The target is a protease from Corallococcus, represented by a sequence that may be a single domain of it: MFVLLALGLGSAGCSAPNHQPIIHAGPRPLGSPSTPGGLKFEEGTVIQLQLEVTDEDNDEIFYRWSQQPPNPAGVFSDPHTATPTWTVPAPPDDPNQSILLYVEVEDHNGGVLVGQSPSLYILPKQQ

The site is a surface of strands and adjoining loops, offering hydrophobic side chains, exposed backbone and a few charges. The binder is a nanobody, varied from this starting sequence: EVQLVESGGGLVQPGGSLTLSCAASGFTFSLNFMAWYRQAPGKKRELVAGIFNDGSTSYMDSVKGRFTISRDNAKNSVYLQMNSLRAEDTAVYYCATPVWINDRQELVWGQGTLVTVSS

Backbone model:
Amino acid sequence: MFVLLALGLGSAGCSAPNHQPIIHAGPRPLGSPSTPGGLKFEEGTVIQLQLEVTDEDNDEIFYRWSQQPPNPAGVFSDPHTATPTWTVPAPPDDPNQSILLYVEVEDHNGGVLVGQSPSLYILPKQQ
Amino acid sequence: EVQLVESGGGLVQPGGSLTLSCAASGFTFSLNFMAWYRQAPGKKRELVAGIFNDGSTSYMDSVKGRFTISRDNAKNSVYLQMNSLRAEDTAVYYCATPVWINDRQELVWGQGTLVTVSS
Repeated sequence: MFVLLALGLGSAGCSAPNHQPIIHAGPRPLGSPSTPGGLKFEEGTVIQLQLEVTDEDNDEIFYRWSQQPPNPAGVFSDPHTATPTWTVPAPPDDPNQSILLYVEVEDHNGGVLVGQSPSLYILPKQQ
Repeated sequence: EVQLVESGGGLVQPGGSLTLSCAASGFTFSLNFMAWYRQAPGKKRELVAGIFNDGSTSYMDSVKGRFTISRDNAKNSVYLQMNSLRAEDTAVYYCATPVWINDRQELVWGQGTLVTVSS
């Protein structure tokens, strides 16, 4: 006699809606314009990031910030919060190389969204 | 008027290959992160692969080594080469890119292209 592994059958077919989160502002430096031409910052500047997200299902939201390219690396104060700071790194060898900040925004129900900052260009600290 | 148009989906045997294409317009393609998402019946939509403006890439773990995302900035196109396909890769595949609408960013999707992996 087998005990059937039907324990999941009673709760099978839960169909809670899964909606993508909605970004209402950002991801971008706080107070920056929405511009495709990019933004310029001096090395060592501490940038307050702006991001405003809602979830239609009122789910808890998880964040993961990153940059591309990964080098030269700036520093996030906490890449797992909505509005960390990002400290601008030393300039890359190519002065036309931009950095983009990304935020992965995830709810517990599998809604995933990737936000992208405007292009960021790094100015040398001296001048 | 961002537009993303996927193509290349179809029926393929396990172990087979497909190339998906996405033609993009209405934004500065060379500056934008481009992604492929997929959604299987009864499952949540998941990020499969992304390609950044500088050509660097990211993949979900289950597709690493089998799928390759690429872009052609001259043709405003992004591609997904899918090799060693498995039944669990069966899904509608969507091309996507973030788009600014006023002060918020939304992920814009194409219409999707169906990939079916079946004997």

Both chains are numbered sequentially, without an antibody numbering scheme. Every structure and outcome here is a model's prediction, not an experimental result.

The first design introduces N53Y in CDR2, where the asparagine rests against target L100. Carrying N53Y, the binder is predicted to be essentially unchanged in binding from the start, which remains the running best. In a shifted pose, the tyrosine keeps that contact and hydrogen-bonds to target Q97 and the Q68 backbone, apparently without net benefit.

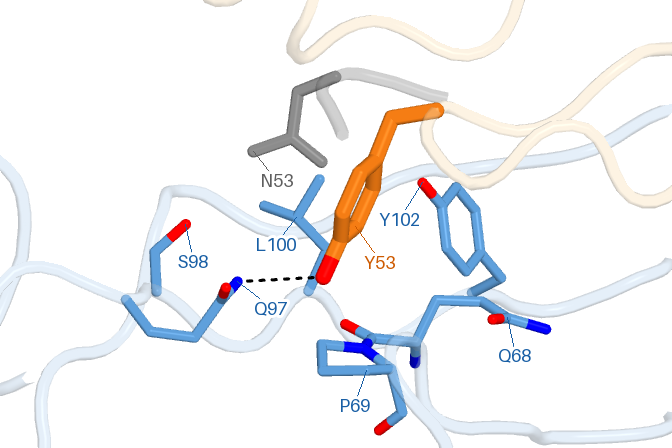
N53Y near target Q68, Q97 and L100, with the old side chain gray, the new one orange and target residues blue. The close-ups each come from a single predicted structure, whose polar contacts are dashed; only those that persist from model to model count as bonds in the text.

F33Q replaces a CDR1 phenylalanine that lies on target Y102 and V114 while its backbone hydrogen-bonds to target Q116. This variant, set against the running best, is a weaker predicted binder. It cannot be placed reliably, but polar glutamine plausibly suits this hydrophobic patch poorly.

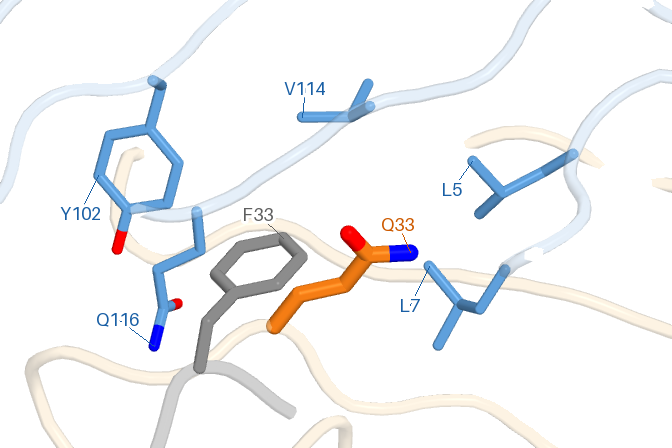
F33Q near target Y102, V114 and Q116.

D54K/Q105K changes a CDR2 aspartate grazing target P69 and a CDR3 glutamine that meets target P27, G115 and Q116, hydrogen-bonding to the Q116 backbone. In a word, the prediction is worse. No dependable pose emerges; losing the glutamine's hydrogen bond may matter, but either lysine could be responsible.

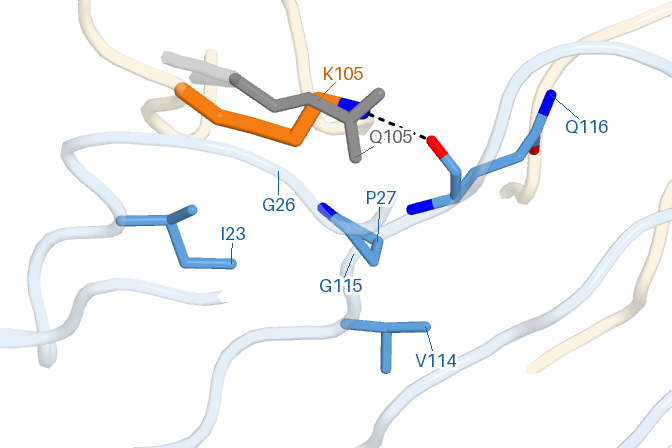
Q105K near target P27, G115 and Q116.

L31F/F33N alters CDR1 residues whose backbones bond to target Q116, with the original phenylalanine also covering target Y102 and V114. With these mutations, modelled binding is impaired relative to the running best. The geometry is uncertain, and although the result echoes the polar F33Q, an effect of L31F cannot be excluded.

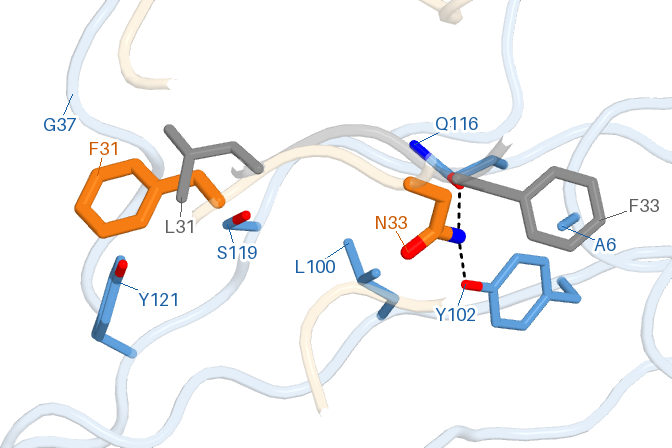
L31F/F33N near target L100, Y102 and Q116.

F52T/D54F removes a CDR2 ring lying against target Q68 and Y102 and adds one where aspartate skims target P69. The variant is computed to be roughly equivalent to the running best. The binder repositions, threonine retains the old partners, and the new phenylalanine meets target Q68, P69 and L100, perhaps compensating for the lost ring.

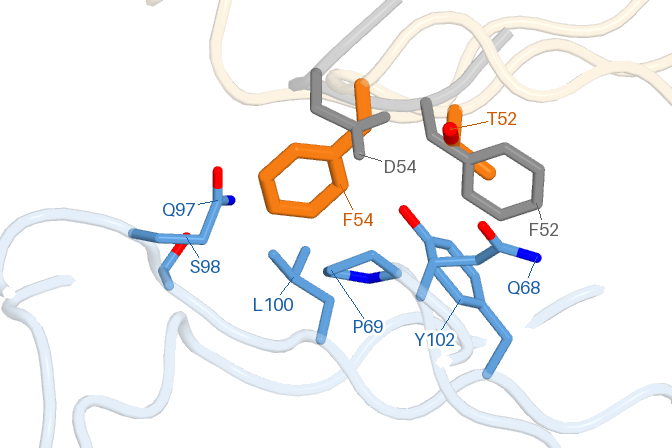
F52T/D54F near target Q68, P69, L100 and Y102.

F52P exchanges that same ring on target Q68 and Y102 for proline. The predicted outcome, in short, is worse. No trustworthy pose is available, but proline restricts the backbone and lacks an amide hydrogen, so it may distort CDR2.

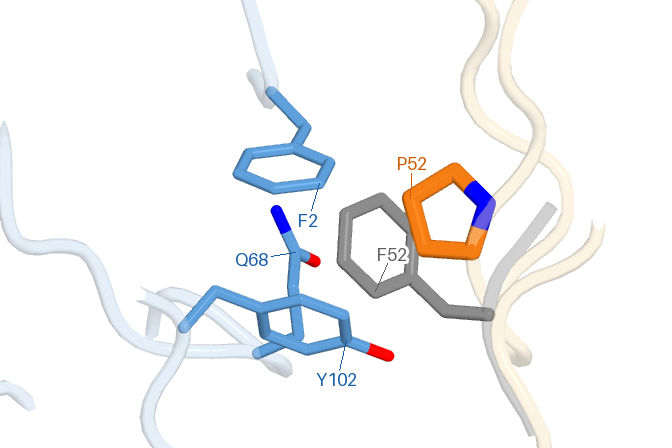
F52P near target Q68 and Y102.

D54N turns the aspartate bordering target P69 into its neutral amide. Carrying D54N, the binder is improved in predicted binding and becomes the running best. The asparagine hydrogen-bonds to target Q68, while binder S56 gives up its own bond there. Unlike aspartate, an amide can donate hydrogen bonds as well as accept them, which may make it the better partner for glutamine.

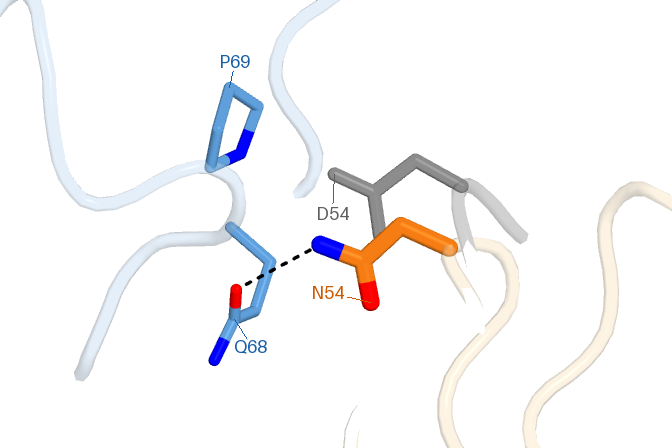
D54N near target Q68 and P69.

On this background, N32R/D103T changes a CDR1 asparagine that brushes target Q116 and a CDR3 aspartate that forms a salt bridge with target R28 and pairs backbones with target G26. Against the running best, the variant is a far weaker predicted binder. Its pose is unresolved. Removing an acid beside the target's arginine could be costly, as could fitting a bulky arginine into CDR1.

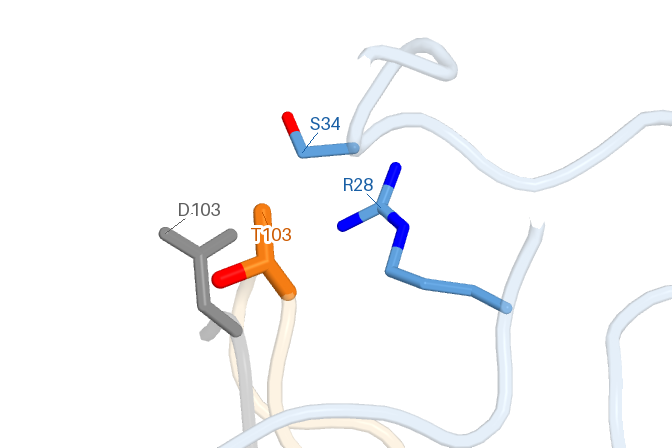
D103T near target R28 and S34.

F33L substitutes leucine for the ring on target Y102 and V114. Put briefly, the computed result is worse. Leucine keeps these partners and the backbone bond to target Q116, so the contacts alone do not explain it; a broad aromatic face probably covers the patch better.

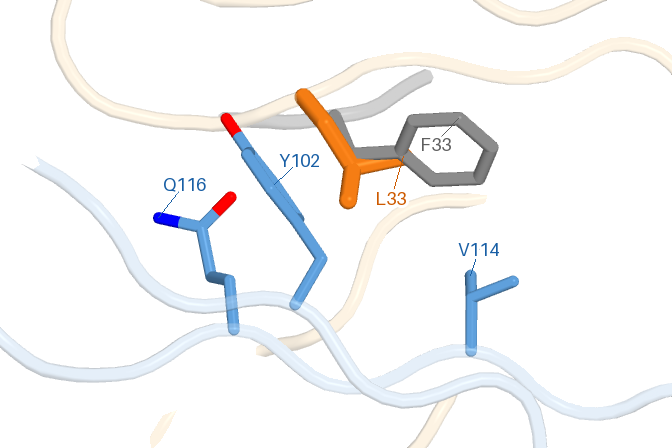
F33L near target Y102, V114 and Q116.

S58R/L107T changes a CDR2 serine touching target F2 and a CDR3 leucine resting on target L113. With this pair, predicted binding is greatly improved, and both mutations join D54N in the running best. The arginine forms a salt bridge with target E104, despite the like charge of nearby target R64, and threonine stays on target L113. The pose shifts, releasing CDR3 contacts with target H24 and S117 and the backbone pairing with target G26. The salt bridge is a plausible cause, although neither mutation is tested alone.

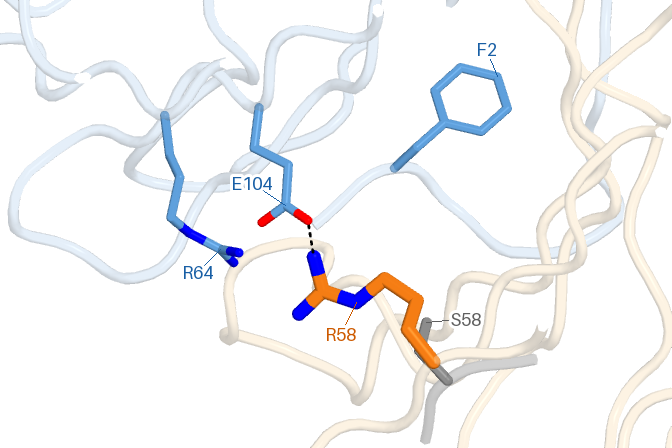
S58R near target F2, R64 and E104.

S56L enlarges a CDR2 serine now only marginally in contact with target Q68. The variant is expected to bind about as well as the running best and is not retained. Leucine also scarcely reaches that glutamine, suggesting a peripheral position.

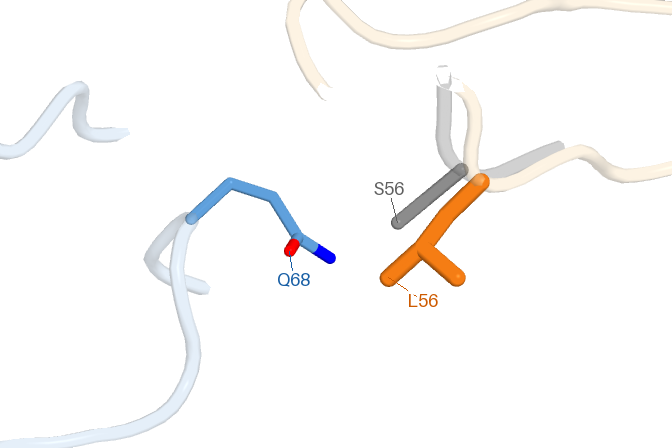
S56L near target Q68.

P98L replaces a CDR3 proline in light contact with target V114 and Q116. In a word, the modelled binding is worse. Leucine settles against target G115 and Q116, and a shifted pose restores the previously released CDR3 contacts but parts binder T107 from target L113. Proline may therefore help by holding the loop in shape.

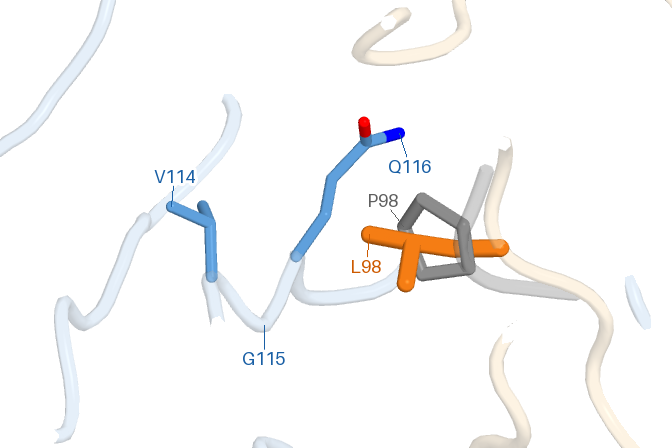
P98L near target V114, G115 and Q116.

F52N/N102Y changes the ring on target Q68 and Y102 and a CDR3 asparagine whose backbone bonds to target S34. Carrying both, the binder is severely impaired in predicted binding relative to the running best. The pose moves; the new asparagine keeps the ring's partners, while the new tyrosine merely grazes target S34. Reduced hydrophobic cover and the lost hydrogen bond may each contribute.

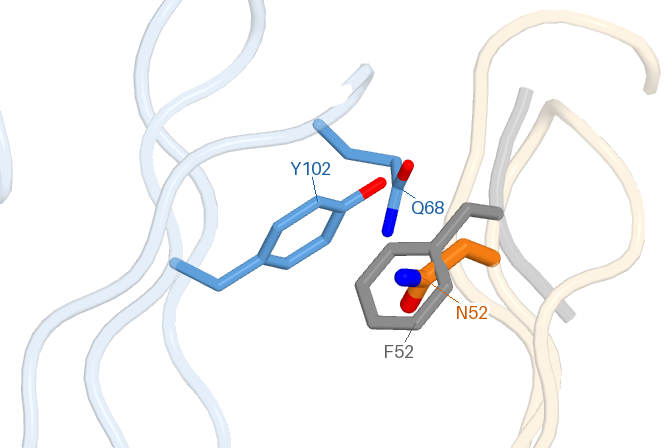
F52N near target Q68 and Y102.

L31W/W100L involves a leucine whose backbone bonds to target Q116 and a CDR3 tryptophan that nests among target G26, P27, R28, S34 and P118 and bonds to the target Q116 backbone. Beside the running best, this variant is a much weaker computed binder. In an altered pose, binder position 31 keeps its bond, but the new leucine only skims target R28. Emptying the tryptophan's niche is the likelier cause, though it is not isolated.

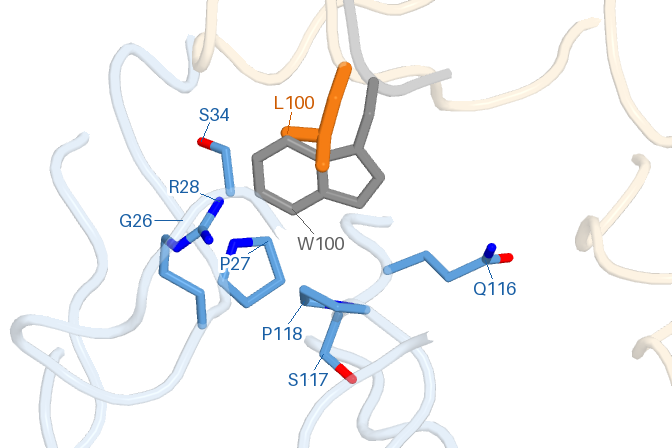
W100L near target G26, P27, R28, S34 and P118.

F52K/S56A changes the phenylalanine on target Q68 and Y102 and the serine at the edge of that glutamine. The prediction, in brief, is worse. Lysine retains the ring's partners and hydrogen-bonds to target S66, alanine remains peripheral, and binder Q105 leaves target G115. A flexible, charged chain may substitute poorly for the ring, though S56A could share responsibility.

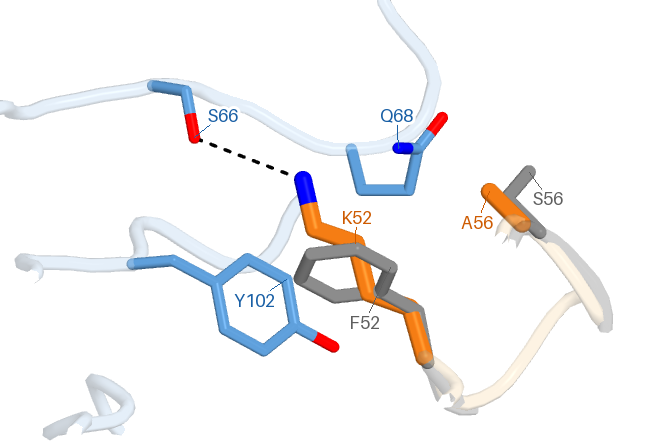
F52K/S56A near target S66, Q68 and Y102.

S56R/D103W replaces the serine beside target Q68 and an aspartate that now only brushes target R28 and S34. With these mutations, predicted binding is impaired relative to the running best. Arginine hydrogen-bonds to target Q68 and tryptophan remains marginal, so the contacts offer no clear explanation. Losing negative charge near target R28 would fit both this design and the one containing D103T.

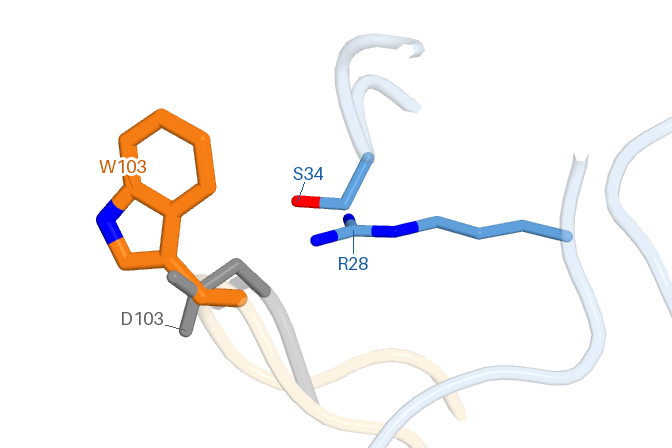
D103W near target R28 and S34.

The best design overall carries D54N/S58R/L107T and is predicted to bind far better than the start, with moderate confidence in its modelled interface. Its sequence is: EVQLVESGGGLVQPGGSLTLSCAASGFTFSLNFMAWYRQAPGKKRELVAGIFNNGSTRYMDSVKGRFTISRDNAKNSVYLQMNSLRAEDTAVYYCATPVWINDRQETVWGQGTLVTVSS

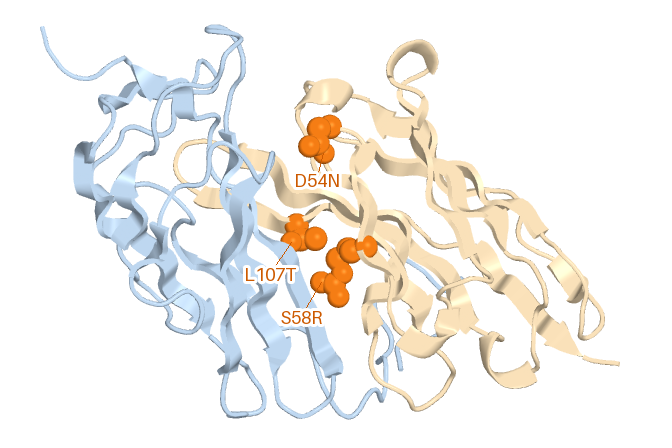
The final complex, with the target pale blue, the binder pale orange and the side chains of D54N/S58R/L107T as orange spheres.

For this target, the predictions favor an aromatic core: binder F33 over target Y102 and V114, binder F52 against target Q68 and Y102, and binder W100 among the loops around target P27 and P118. Hydrogen bonds from binder L31, F33, W100 and Q105 converge on target Q116. Around this core, they favor a neutral amide at binder position 54 facing target Q68, proline at binder position 98 and, as a pair, binder R58 opposite target E104 with binder T107 on target L113.

Within the binder, they disfavor polar or aliphatic replacements of F33, proline at 52 and leucine at 98. Paired mutations also caution against shrinking W100, replacing N102, D103 or Q105, and making position 52 polar without a compensating ring nearby. Bulk at 53 or 56 brings no predicted gain, and additional contacts do not by themselves make a better design.